# Editing a nanobody against a Deinococcus MarR regulator

The nanobody in this study covers a largely helical surface of a DNA-binding MarR family transcriptional regulator from Deinococcus. One side offers hydrophobic and aromatic side chains, while the other runs along the last helix into an acidic tail.

Target sequence: MSFPEAAPLPAATDLHAQPLRFLTAYWGVWQGLSGRANDRLGAHGLDLRSFIALSYVQGQPTSPGELARVLDVPKYEVTRILDRLTALGAITRDSDPANARSRRLDVTPSGRALWHAAVQTVTAVVGPALATLGPRVDPLTADLEHLAALTEDTP

Starting nanobody: QVQLQESGGGLVQAGGSLRLSCAASGNLFFVIYMGWYRQAPGKEREFVASITLSGFARYADSVKGRFTISRDNAKNTVYLQMNSLKPEDTAVYYCAVRQVPPFSPSGRLTYWGQGTQVTVSS

All structures and outcomes here come from computation, and real binding may differ. Numbering is sequential along each chain, with no antibody scheme. Edited residues belong to the binder, and the partners they touch belong to the target. Each mutant is built on the best design so far, called the reference, and compared with it.

## 1. N27M, S54A, R98Q and G107R

In CDR1, Asn27 hydrogen-bonds to the Ser55 backbone, and in CDR2, Ser54 hydrogen-bonds to Glu145. In CDR3, Arg98 forms a salt bridge with Glu152, while Gly107 grazes Tyr56, Arg69 and Val70.

Predicted target engagement falls far below the reference. The mutant has no reliable placement on the target. Removing polar partners and putting a positive charge near the target's Arg69 could both contribute.

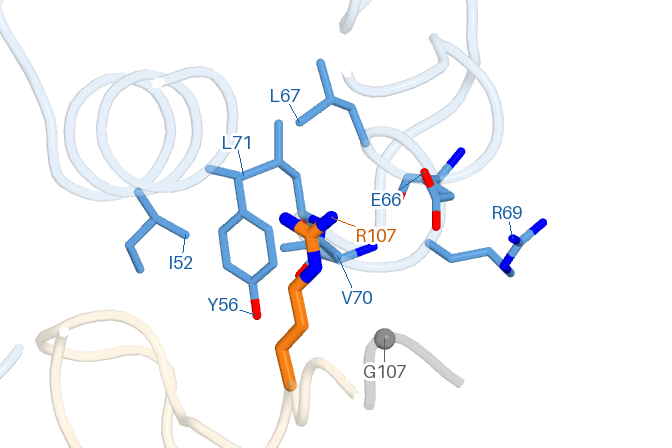
G107R, overlaid on the earlier pose near the target's Tyr56, Arg69 and Val70, with the old side chain gray, the new one orange and target residues blue. In every panel, a dashed line is a polar contact in that particular model; the text counts only contacts that most of the models share.

## 2. T52N and R98M

Thr52 in CDR2 rests against Glu145, and Arg98 pairs with Glu152.

Predicted binding is far worse than the reference's, again without a dependable pose. Methionine is long like arginine but cannot form a salt bridge, a plausible cost, although Asn52 may share the blame.

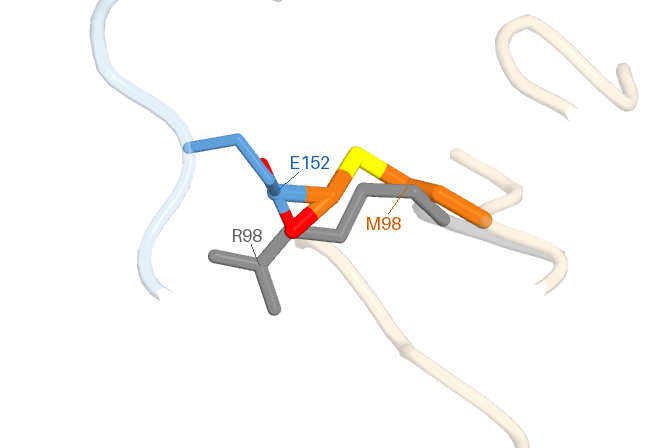
R98M beside the target's Glu152.

## 3. T52V and P101R

Thr52 contacts Glu145, while Pro101 in CDR3 lies against Tyr56 and Val70.

This variant should bind more tightly, according to the prediction, and becomes the reference. The pose shifts. Val52 keeps the Glu145 contact, so threonine's hydroxyl seems dispensable. Arg101 stays against Val70, hydrogen-bonds to the Arg69 backbone and forms a salt bridge with Asp72. Those polar links may explain the gain, though neither edit is tested alone. The binder's Arg58 also switches its salt bridge from Asp153 to Glu152.

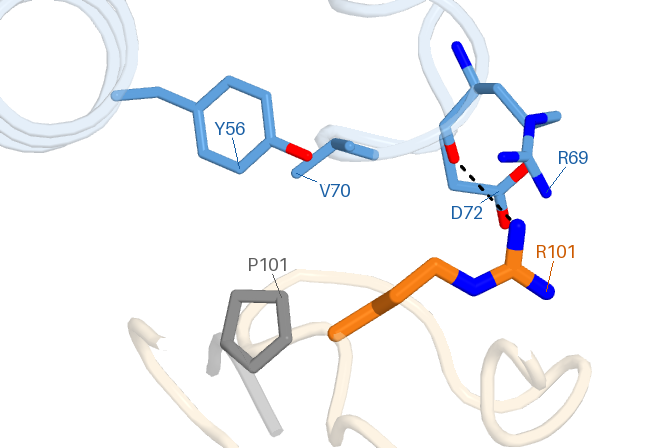
P101R with the target's Tyr56, Arg69, Val70 and Asp72.

## 4. F30D, P102M, S106N and L109E

Phe30 in CDR1 leans on Ile52. In CDR3, Pro102 brushes Trp30 and Ile52, Ser106 hydrogen-bonds to Asp72, and Leu109 sits against Arg69 and Val70.

The computed call is far worse, and no convincing complex emerges. Carboxylates are costly to bury, so placing them against the target's Ile52 and Val70 is a likely problem.

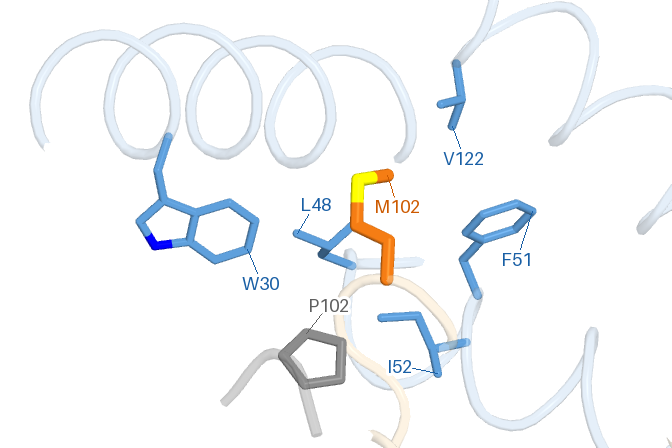
P102M, overlaid on the earlier pose near the target's Trp30, Leu48, Phe51 and Ile52.

## 5. F30L and Y33S

Both edits are in CDR1. Phe30 touches Ile52, while Tyr33 has no lasting partner in the current pose.

Modelled engagement improves, and both edits carry forward. Leu30 only grazes Ile52, but Ser33 hydrogen-bonds to Glu152, and the binder's Arg108 gains a salt bridge to that same glutamate. A small serine may leave room for polar groups to gather around the acid, though its share of the gain is not isolated.

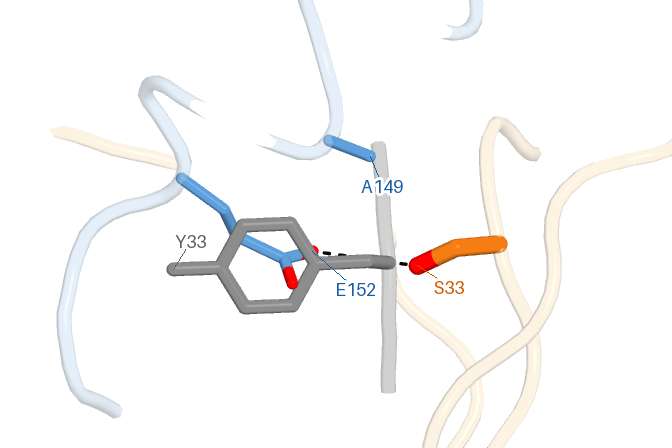
Y33S near the target's Ala149 and Glu152.

## 6. F56I, R98K, P102Y and R108K

Phe56 in CDR2 covers His146, Ala149 and Leu150, and Pro102 touches Ile52. Arg98 and Arg108 both form salt bridges with Glu152, and Arg98 also pairs with Asp153.

Binding is predicted to be far worse than the reference's. Tyr102 reaches Trp30 and Leu48, but Ile56 loses Ala149 and Leu150. Lys98 retains only the Asp153 bridge, and neither lysine holds Glu152. Charge alone may be insufficient here, since arginine's flat guanidinium group offers more hydrogen-bonding directions than lysine's amine.

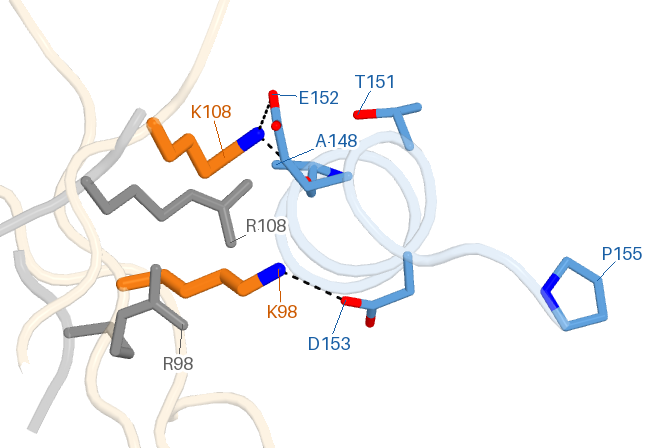
R108K and R98K beside the target's Ala148, Glu152, Asp153 and Pro155.

## 7. R58I and R101Y

Arg58 in CDR2 pairs with Glu152 and hydrogen-bonds to the Ala149 backbone. Arg101 bonds to the Arg69 backbone and touches Val70.

The variant is expected to bind far less tightly. Ile58 lies against Ala149 and Leu150, and Tyr101 against Val70, but the arginines' polar links are gone. Hydrophobic contact apparently does not make up for them.

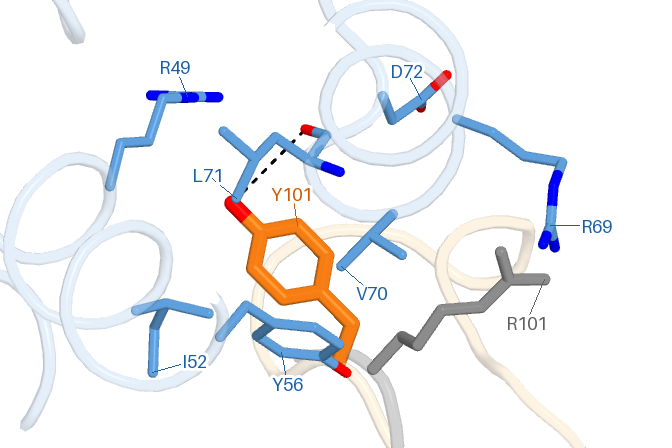
R101Y among the target's Tyr56, Arg69, Val70 and Asp72.

## 8. F29P, L30F, L53R and F103L

In CDR1, Phe29 contacts Phe51, Ile52 and Ser55, while Leu30 skims Ile52. Leu53 in CDR2 lightly meets Glu145. Phe103 in CDR3 sits among Trp30, Leu48, Arg49 and Ile52.

The predicted call is better, and this mutant becomes the reference. Pro29 and the restored Phe30 both meet Ser55 and Tyr56, and Phe30 also covers Ile52. Leu103 keeps its predecessor's partners except Trp30, while Arg53 remains peripheral. Nearby, the binder's Asn27 bonds to Gln58, and its Gln3 and Leu28 reach Gln60. A better-seated CDR1 may account for the gain.

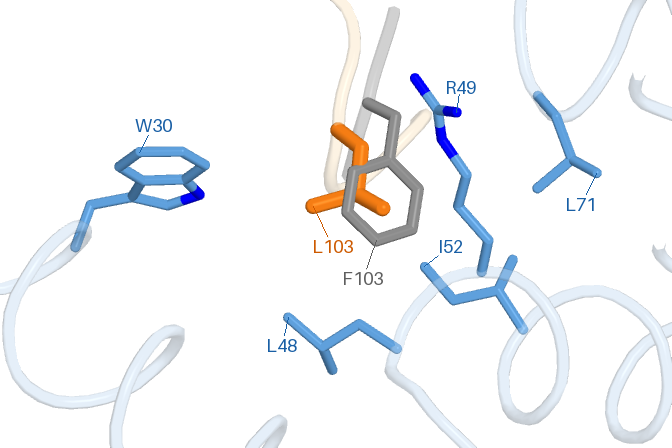
F103L among the target's Trp30, Leu48, Arg49, Ile52 and Leu71.

## 9. P29G and G107L

Pro29 rests on Ser55 and Tyr56, while Gly107 now just brushes Asp153.

Computed engagement drops far below the reference, leaving no trustworthy pose. Contacts alone say little about why. Glycine may loosen CDR1, while leucine may crowd CDR3 or disfavor a backbone shape that glycine permits.

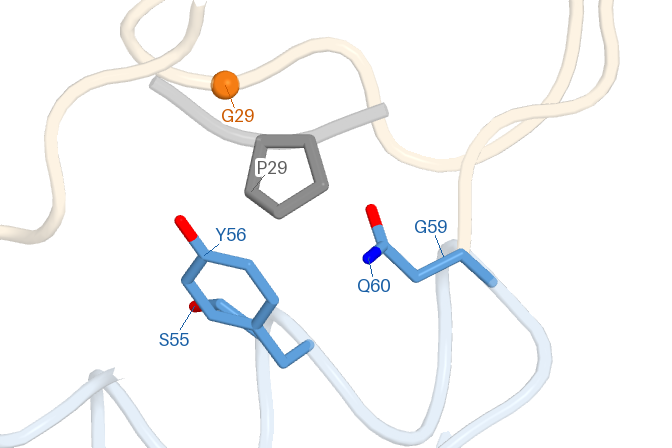
P29G, overlaid on the earlier pose near the target's Ser55, Tyr56, Gly59 and Gln60.

## 10. F56S and R108H

Phe56 spans His146, Ala149 and Leu150. Arg108 lies along Glu152 and hydrogen-bonds with the Ala148 backbone and with Asp153.

Predicted binding is worse than the reference's. Ser56 hardly reaches His146, and His108 only touches Ala148. Both replacements seem too short to cover this end of the target.

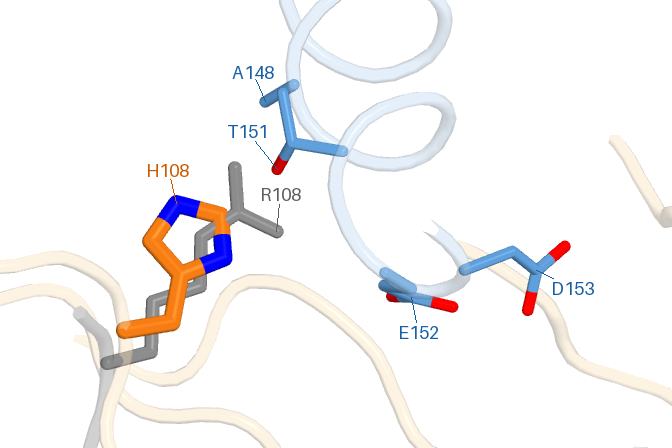
R108H near the target's Ala148, Thr151, Glu152 and Asp153.

## 11. R98I and Q99S

Arg98 forms salt bridges with Glu152 and Asp153 and touches Pro155. Its neighbor Gln99 rests on Tyr56 and hydrogen-bonds to Gln60.

This variant should bind less tightly, by the prediction. Ile98 still touches Glu152 but cannot balance its charge, and Ser99 finds no consistent partner. The pair probably weakens CDR3's hold on both sides of the site.

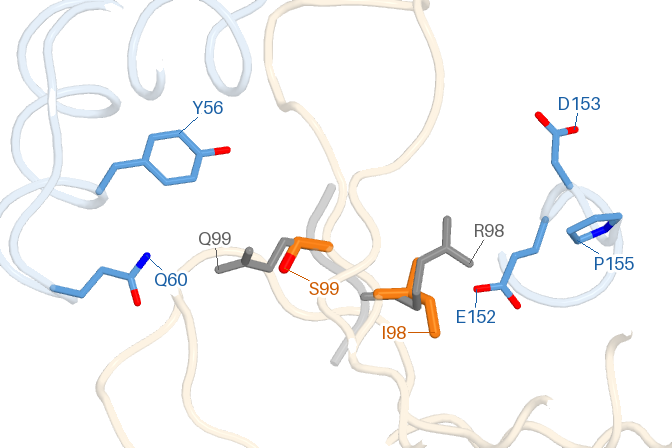
R98I and Q99S with the target's Tyr56, Gln60, Glu152, Asp153 and Pro155.

## 12. F30L, S54D, V100M and Y111F

Phe30 covers Ile52, Ser55 and Tyr56, and Ser54 touches Ala142 and hydrogen-bonds to Glu145. In CDR3, Val100 grazes Tyr56, while Tyr111 contacts Gln60 and Pro61.

The modelled call is far worse. Leu30 and Met100 only skim Tyr56, and Phe111 moves to Arg69. Asp54 bonds to His146 in place of Glu145, perhaps because the acids repel each other.

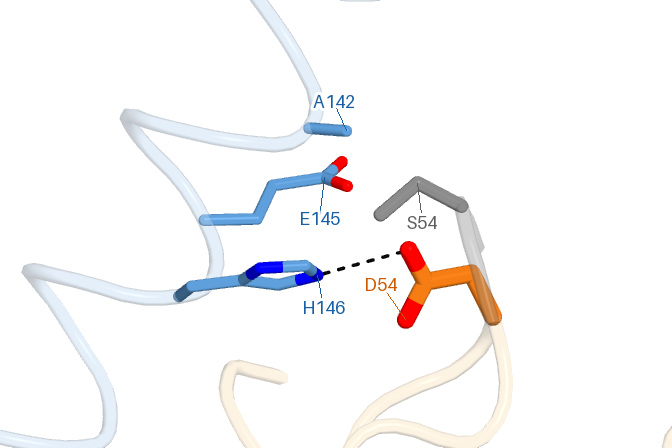
S54D beside the target's Ala142, Glu145 and His146.

## 13. F30L and R98K

Phe30 lies across Ile52, Ser55 and Tyr56, while Arg98 pairs with Glu152 and Asp153.

Predicted engagement is reduced relative to the reference. Leu30 makes only glancing contacts, and Lys98 touches Glu152 without forming a salt bridge. F30L was part of the improvement in mutant 5, so either lysine is the main cost or the binder needs Phe30 more now that Phe29 is gone.

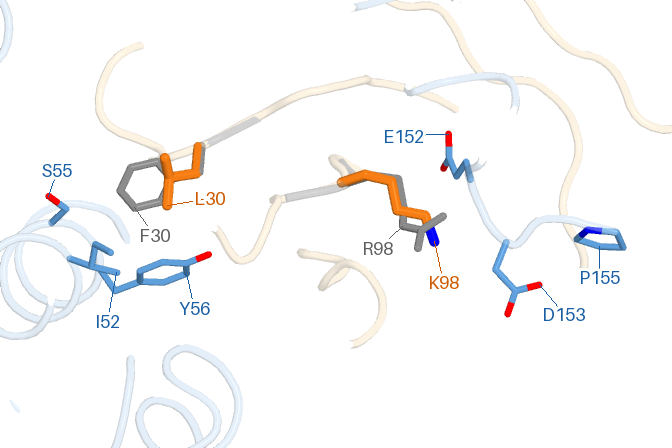
R98K and F30L with the target's Ile52, Ser55, Tyr56, Glu152 and Asp153.

## 14. F56M and L103I

Phe56 rests on His146, Ala149 and Leu150, and Leu103 on Leu48, Arg49 and Ile52.

Binding is computed to be far worse than the reference's. Met56 contacts Ala142 and His146, leaving Ala149 and Leu150, while Ile103 loses Leu48. Both replacements are hydrophobic, which suggests that shape matters too.

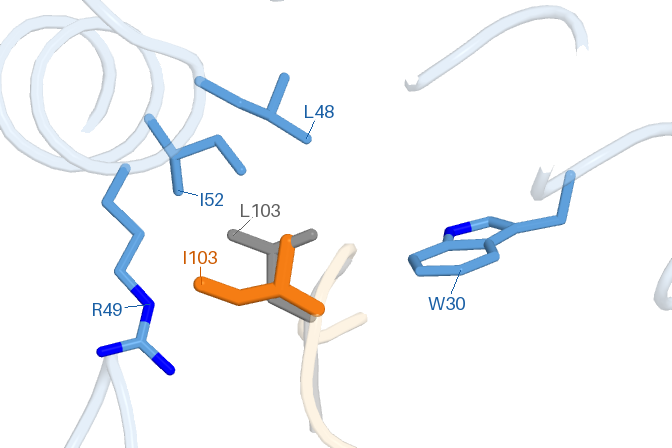
L103I near the target's Trp30, Leu48, Arg49 and Ile52.

## 15. S50Y and V52K

In CDR2, Ser50 lightly touches Glu152, and Val52 sits against Glu145.

The variant is predicted to bind far less tightly and has no credible docked position. Lysine might seem a natural partner for Glu145, but both edits add bulk, which may not fit against the target's last helix.

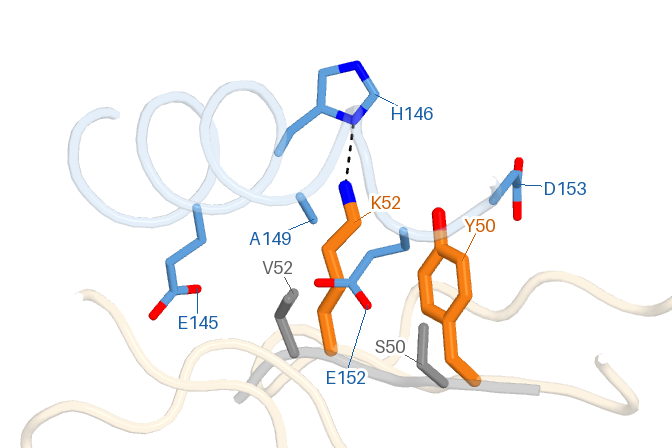
V52K and S50Y near the target's Glu145, His146, Ala149 and Glu152.

## 16. Q99L and R108M

Gln99 touches Tyr56 and bonds to Gln60. Arg108 engages Ala148, Glu152 and Asp153.

The predicted call is worse. Leu99 keeps Tyr56 but loses the Gln60 bond, and Met108 merely brushes Ala148. Nonpolar side chains of similar length apparently cannot replace these hydrogen-bonding ones.

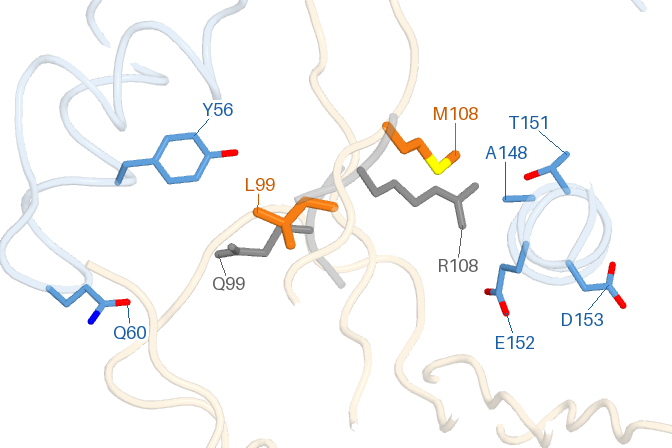
R108M and Q99L with the target's Tyr56, Gln60, Ala148, Glu152 and Asp153.

## What this target wants from a binder

The best design is mutant 8, which is predicted to bind far better than the start, with a confidently modelled interface. It carries F29P, Y33S, T52V, L53R, P101R and F103L.

Final nanobody: QVQLQESGGGLVQAGGSLRLSCAASGNLPFVISMGWYRQAPGKEREFVASIVRSGFARYADSVKGRFTISRDNAKNTVYLQMNSLKPEDTAVYYCAVRQVRPLSPSGRLTYWGQGTQVTVSS

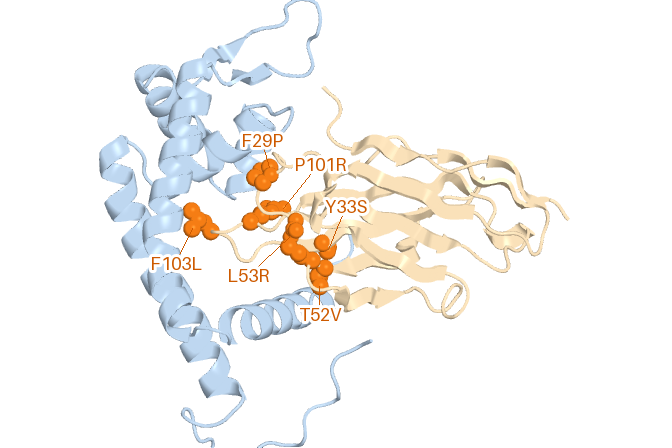
The final complex, with the target pale blue, the binder pale orange and the side chains that differ from the start shown as orange spheres.

Because edits always came in groups, the preferences at single positions are inferences. At the target's acidic Glu152 and Asp153, the predictions favor binder arginines at 58, 98 and 108, with a small hydrogen-bonding Ser33 alongside. Along the preceding helix, they favor a compact Val52, a Ser54 that bonds to Glu145, and an aromatic Phe56 over His146, Ala149 and Leu150.

Across the target's Leu48, Ile52, Tyr56 and Val70, the predictions favor well-fitted nonpolar side chains: the binder's Pro29, Phe30, Pro102, Leu103 and Leu109. Polar groups suit the rim, where the binder's Gln99 bonds to Gln60, Arg101 to the Arg69 backbone, and Ser104 and Ser106 to Asp72.

The predictions weigh against acids facing the hydrophobic patch or the target's Glu145, and against extra bulk at binder positions 50, 52 and 107. They also disfavor replacing the binder's Phe56 or its arginines at the acidic tail, even with similar residues such as methionine or lysine.